# Binding a mixed surface on proteasome assembly chaperone 3

This site on proteasome assembly chaperone 3 poses a problem of mixed chemistry. Its strands expose leucine, methionine and alanine side chains alongside charged residues and loops with accessible backbone groups. Covering nonpolar surface is generally favorable, but stripping water from a polar group is costly unless the binder supplies a new partner.

Target sequence: MEGRSLVISKQKTAVVCGVPTQVVCTAFSSRILVMVSELGKMGTLVSLEPSSVTRDIGKPVLTTEVLLGKDEPLIHVFTTWWHLCFKKLENRAILLALATKDKSMEVVKTLKKVIQTCQVW

The starting design is a 69-residue minibinder that meets the site with two helices.

Starting sequence: PPTFEEAEAEDREIVRLIREFFHNAARQTVEREGLSPETLRAMEAEIDRLMDRLQARFQARLAALRAAQ

The two are predicted to dock like this:
Amino acid sequence: MEGRSLVISKQKTAVVCGVPTQVVCTAFSSRILVMVSELGKMGTLVSLEPSSVTRDIGKPVLTTEVLLGKDEPLIHVFTTWWHLCFKKLENRAILLALATKDKSMEVVKTLKKVIQTCQVW
Amino acid sequence: PPTFEEAEAEDREIVRLIREFFHNAARQTVEREGLSPETLRAMEAEIDRLMDRLQARFQARLAALRAAQ
């Protein structure tokens, strides 16, 4: 497909708070897929979409929707982080798939660092 | 902008990748924890059920966008 001739993907395996963890980030034309796995359980799938509503300094608000799983505090940490990355996202949505057992703030902070090494945006 | 068919194909590929991701994670967990094949089949069935819902949700969104044009 000429409009999608490149699909950029990066991956990394790291130990996150004692648990081997794989992160895969894949950029599609309209979306960025971020997948994180520590366990084989079905976790949480979250969509972060640019809104037409503009708030501070002319940038749009990212709206969050939990497509699968539970709305948990860790989701808001990622939403805030990606809101700060707004310009680099170029109006693309993010799909975040988390198959992790431990959702503590320590895990979230470490995951953010690992995701940054795989950043495709 | 992508055509409806191109957007639909991209959504299908995304769901396929997420499905494969969770299936691989399920197999690794079963192996690591020494769980039964029956447990793996149950996990995979639930994954597939949830992925079918996701596909339907993406399809509904594209249909709604098409109708709004």

All structures and effects on binding described here are computed rather than measured. Each trial alters the incumbent, the best design so far, and is compared with it. Target residues are always identified as such, and all others belong to the binder.

## Trial 1

The mutant with A to K at position 25 is predicted to be strongly affinity-enhancing. On helix 1, A25 only grazes target S37 and G40. Lysine hydrogen-bonds to target S37 and the backbone of target E38, and lies against target K41, M42 and A99. A slender chain with a polar tip plausibly suits this junction of strand and loop. The variant becomes the incumbent.

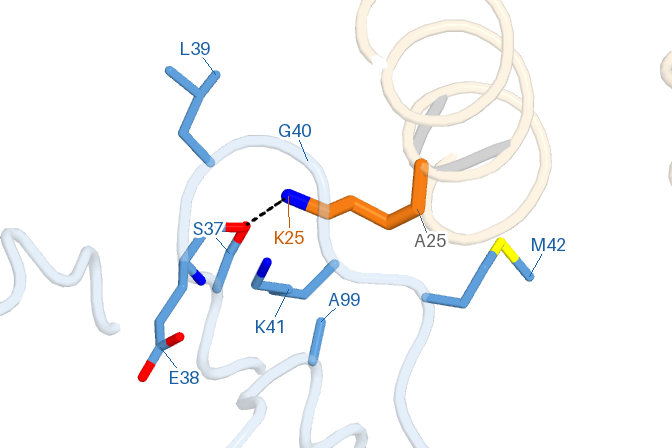
A to K at position 25 near target S37, E38 and M42, with the old binder laid onto the new pose, the old side chain gray, the new one orange and target residues blue. Each close-up shows one of several predicted models, with close polar atoms joined by dashes; the text follows the consensus of the predictions, so the two can differ.

## Trial 2

Binding after R to A at position 57 is predicted to be much weaker. R57, on helix 2, forms a salt bridge with target E65, whereas alanine makes no lasting contact. Losing the charge pair is the likely cost, and R57 stays.

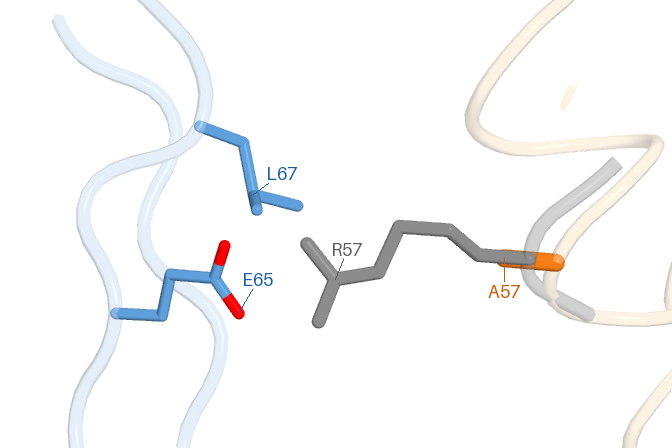
R to A at position 57, with target E65 and L67.

## Trial 3

The predicted affinity for K to E at position 25 is severely compromised. Glutamate still meets target A99 and finds a hydrogen bond to the backbone of target G40, but gives up lysine's other contacts. F22 also loses target A97. A carboxylate cannot donate hydrogen bonds as lysine does, and may be costly to bury here. K25 stays.

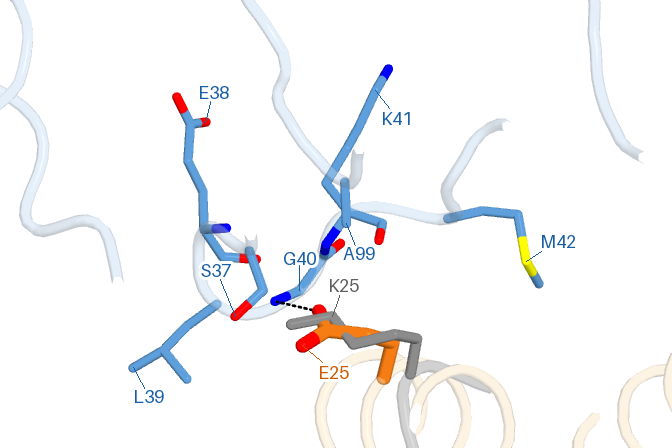
K to E at position 25, with target S37, E38, G40 and A99.

## Trial 4

According to the prediction, F to Q at position 22 with R to M at position 32 makes the binder much worse at holding the target. On helix 1, F22 nestles among target M42, L45, L68 and A97, while glutamine only brushes target M42. Farther along, methionine rests on target L39, replacing an arginine close to the like charge of target K41. The binder also shifts on the target. Loss of the ring is a plausible cause, but the changes are not separated, and neither is kept.

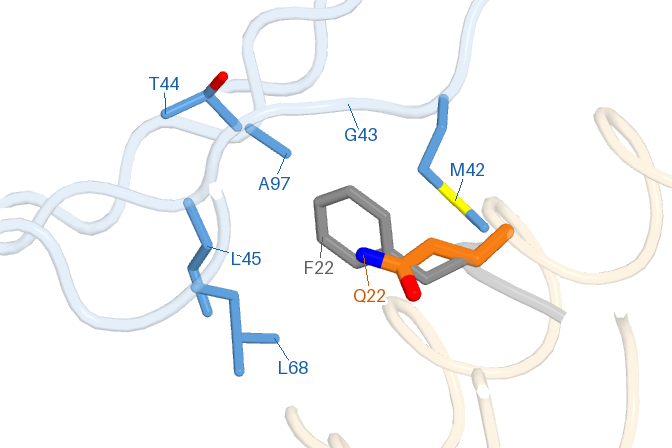
F to Q at position 22, with target M42, L45, L68 and A97.

## Trial 5

Changing F to I at position 58 greatly weakens modelled binding. F58, on helix 2, lies against target R31 and L95, and isoleucine holds neither. The binder repositions, with I18 trading target L45 for target M35 and M42. The ring's reach may help set how both helices sit. F58 stays.

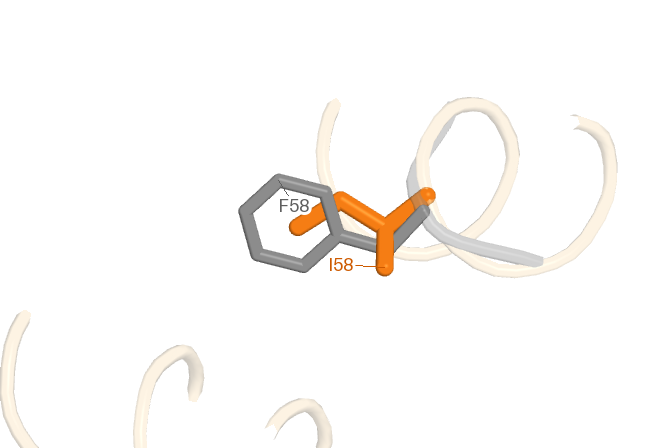
F to I at position 58, with the old binder laid onto the new pose and no target residue near enough to draw.

## Trial 6

The mutant with F to E at position 22 is predicted to be affinity-reducing. Of the ring's partners, glutamate retains only target M42. New contacts elsewhere, including L54 with target L45, apparently do not compensate for putting a charge on a nonpolar patch. F22 stays.

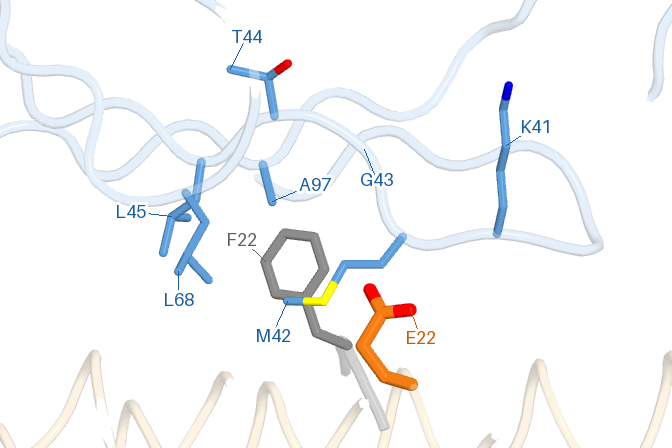
F to E at position 22, with target M42, L45, L68 and A97.

## Trial 7

Binding after E to Q at position 6 and R to Q at position 61 is predicted to be stronger. On helix 1, E6 has no stable partner, and Q6 merely skims target G3. On helix 2, R61 sits near the positive target R31, whereas Q61 hydrogen-bonds to target R31 and E49. A neutral amide can both donate and accept, so it plausibly replaces repulsion with pairing. Neither change is tested alone, and both enter the new incumbent.

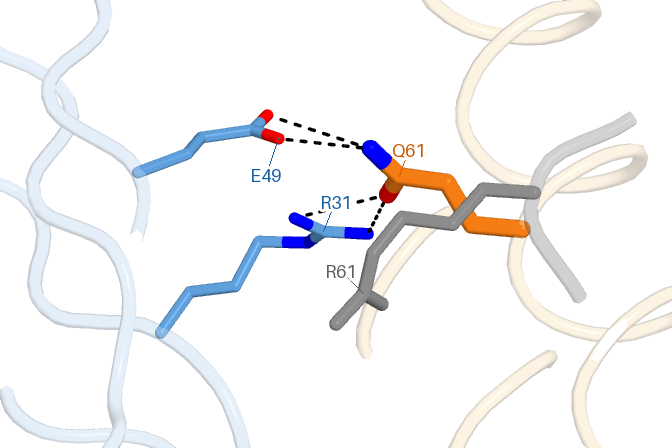
R to Q at position 61, with target R31 and E49.

## Trial 8

The computed affinity for K to G at position 25 is essentially unaltered. Glycine loses lysine's hydrogen bonds and scarcely reaches target K41 and M42. Nearby, F21 gains target V36 and F22 loses target M42. These contacts do not explain the tolerance, which warns against treating lysine's hydrogen bonds as essential. The incumbent keeps K25.

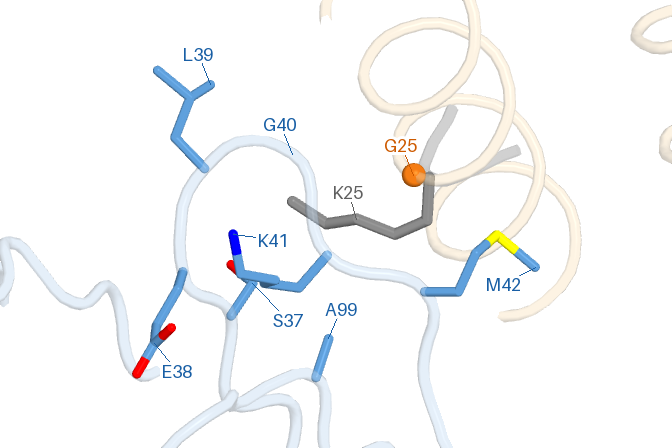
K to G at position 25, with target S37, E38, K41 and M42.

## Trial 9

According to the prediction, I to M at position 47 makes the binder worse at holding the target. I47, on helix 2, touches target M42, but methionine finds no consistent partner. F22 also loses target M42, T44 and A97, suggesting that the stiffer, branched isoleucine supports the packing around that ring. I47 stays.

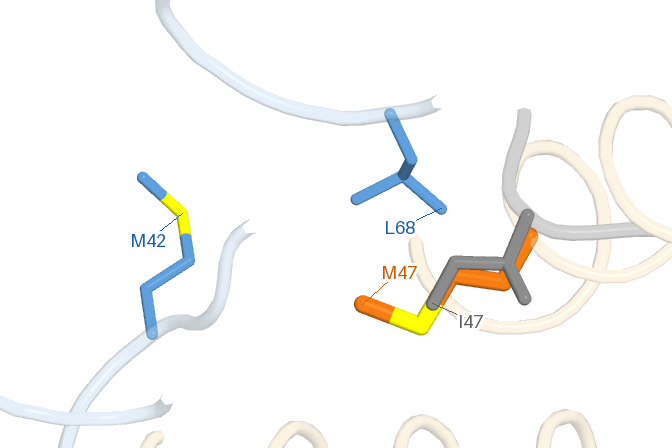
I to M at position 47, with target M42 and L68.

## Trial 10

Changing I to Y at position 14 and I to V at position 18 sharply weakens predicted binding. Both lie on helix 1. Tyrosine keeps target F28 and R31 and adds target I32, L33 and L95, including backbone hydrogen bonds. Valine retains target L33, L45 and L95. However, F58 loses target L95, and Q61 loses its hydrogen bond to target E49. Tyrosine may crowd helix 2, or valine may fill its space less well. Neither is kept.

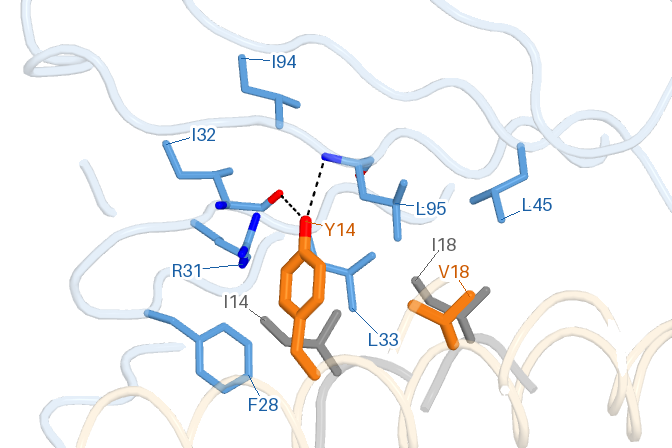
I to Y at position 14 and I to V at position 18, with target F28, R31, L33, L45 and L95.

## Trial 11

The mutant with F to I at position 22 is computed to be strongly affinity-reducing. Phenylalanine spans target M42, T44, L45, L68 and A97, while isoleucine makes only glancing contact with target M42 and L68. Hydrophobicity alone seems insufficient without the ring's length and breadth. F22 stays.

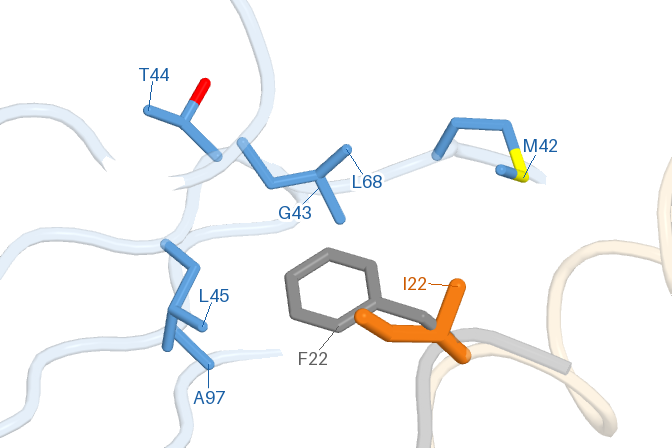
F to I at position 22, with target M42, T44, L45, L68 and A97.

## Trial 12

Binding after F to I at position 21 and K to S at position 25 is expected to be much weaker. F21, on helix 1, covers target M35, S37, A97 and A99, but isoleucine reaches only target M35. Serine loses lysine's hydrogen bonds and just brushes target S37, G40 and K41. Shortening both side chains probably leaves this region underfilled, though their shares of the loss are unknown. Neither change is kept.

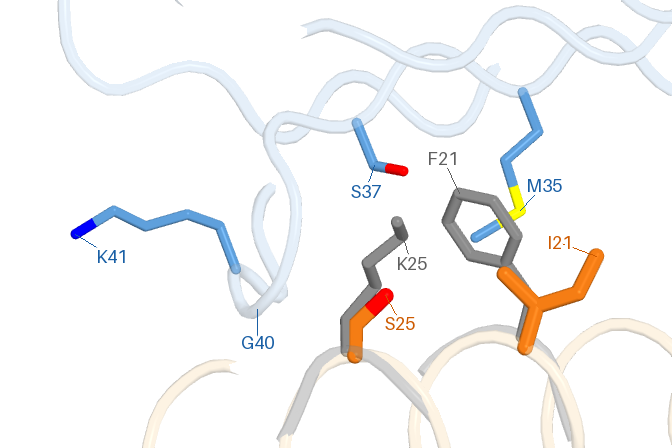
F to I at position 21 and K to S at position 25 near target M35, S37, G40 and K41, with the old binder laid onto the new pose.

## Trial 13

The modelled affinity for Q to N at position 6 is about the same. Asparagine turns a faint contact with target G3 into a hydrogen bond to its backbone. Near the end of the target chain, such a bond may offer little advantage over bonding to water. Q6 stays.

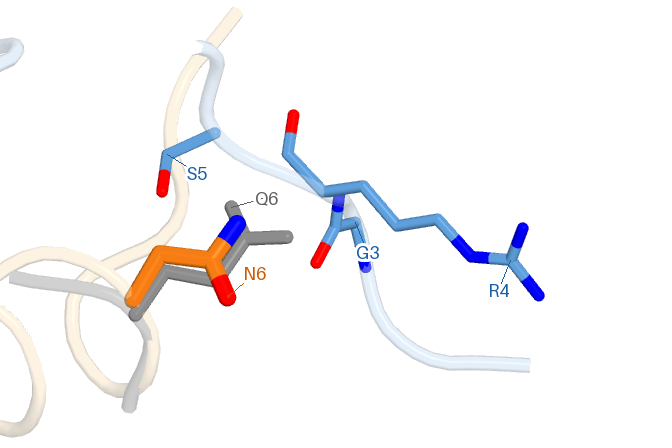
Q to N at position 6, with target G3, R4 and S5.

## Trial 14

According to the prediction, R to H at position 57 makes the binder far worse at holding the target. In this incumbent, R57 forms salt bridges with target E49 and E65. Histidine, shorter and mostly uncharged at neutral pH, hardly reaches target E49. As with alanine, the result suggests a need for both reach and positive charge. R57 stays.

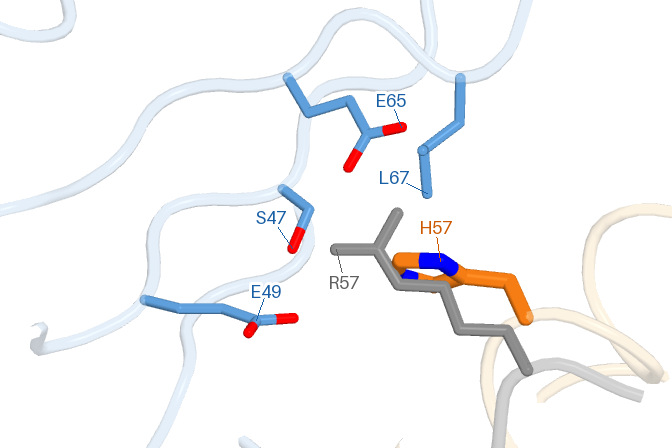
R to H at position 57, with target E49 and E65.

## Trial 15

Changing R to L at position 32 strengthens predicted binding. Both side chains rest on target L39, so the contacts alone do not explain the gain. Leucine may be the better nonpolar partner, and it removes a positive charge that approaches target K41 in some earlier models. Methionine at this position came only with the loss of F22, so it offers no independent test. L32 joins the incumbent.

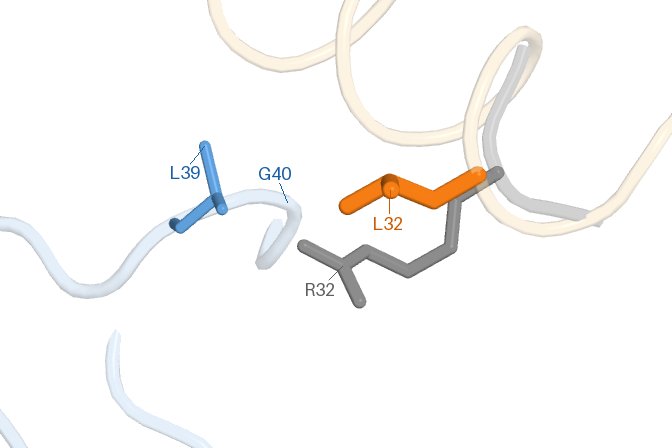
R to L at position 32, with target L39 and G40.

## Trial 16

The mutant with K to I at position 25 is predicted to be strongly affinity-reducing. Isoleucine keeps target M42 and A99 but loses target K41 and the hydrogen bonds to target S37 and E38. Since glycine is tolerated without those bonds, the trouble may be branched, nonpolar bulk beside the target's polar backbone. K25 stays.

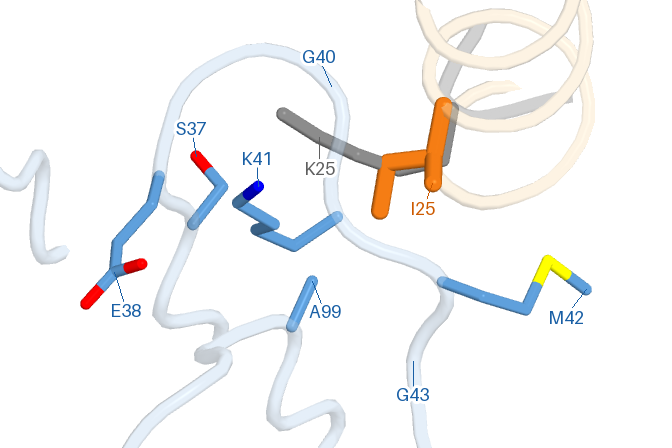
K to I at position 25, with target S37, E38, M42 and A99.

## Trial 17

Binding after E to L at position 13 and I to W at position 14 is computed to be much weaker. On helix 1, leucine touches target F28 just as glutamate does. Tryptophan keeps target F28 and R31 and adds target L95, which F58 loses. This echoes the tyrosine variant and suggests competition for space, although the change at position 13 may also contribute. Neither is kept.

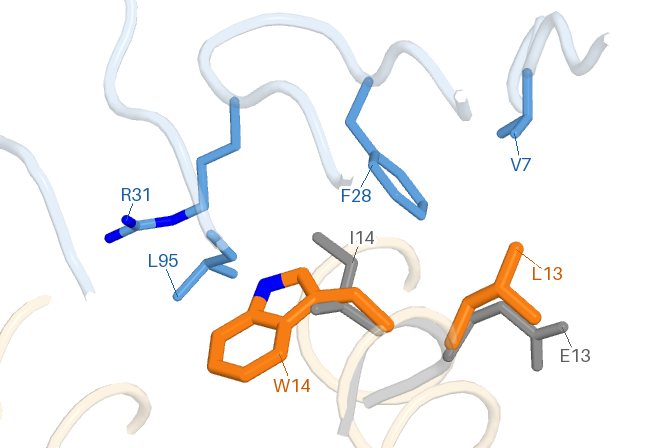
E to L at position 13 and I to W at position 14, with target F28, R31 and L95.

## What this target wants

The best design overall comes from trial 15 and is predicted to bind far better than the start. It carries E to Q at position 6, A to K at position 25, R to L at position 32 and R to Q at position 61.

Final sequence: PPTFEQAEAEDREIVRLIREFFHNKARQTVELEGLSPETLRAMEAEIDRLMDRLQARFQAQLAALRAAQ

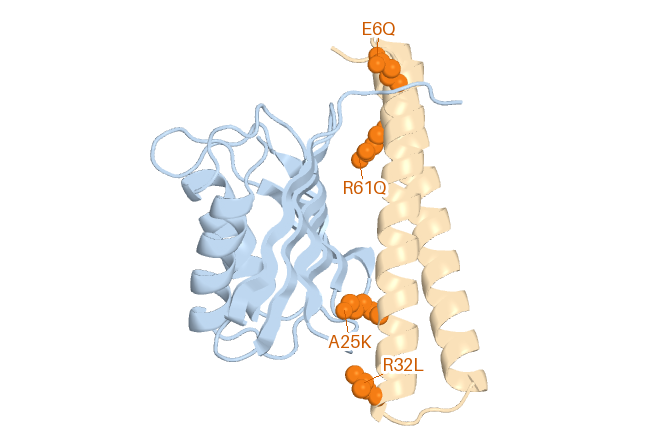
The final complex, with the target pale blue, the binder pale orange and side chains that differ from the start as orange spheres.

The predictions favor broad aromatic side chains over the target's strands: F22 on the patch around target L45 and A97, F58 against target R31 and L95, and probably F21 over target M35, though it is changed only in a pair. Around these they favor aliphatic residues, with I47 against target M42, L32 against target L39 and, less certainly, isoleucine at positions 14 and 18.

Among polar positions, the predictions favor a long positive side chain at 57 for target E49 and E65. A neutral amide at 61 appears to suit target R31 and E49, although its evidence is shared with Q6. At position 25, lysine is favored over alanine, glutamate and isoleucine, yet glycine does about as well.

The predictions argue against smaller or charged replacements for F22, shorter side chains at 57 and 58, and methionine at 47. They also suggest avoiding large rings at 14, where added contacts come with losses at F58.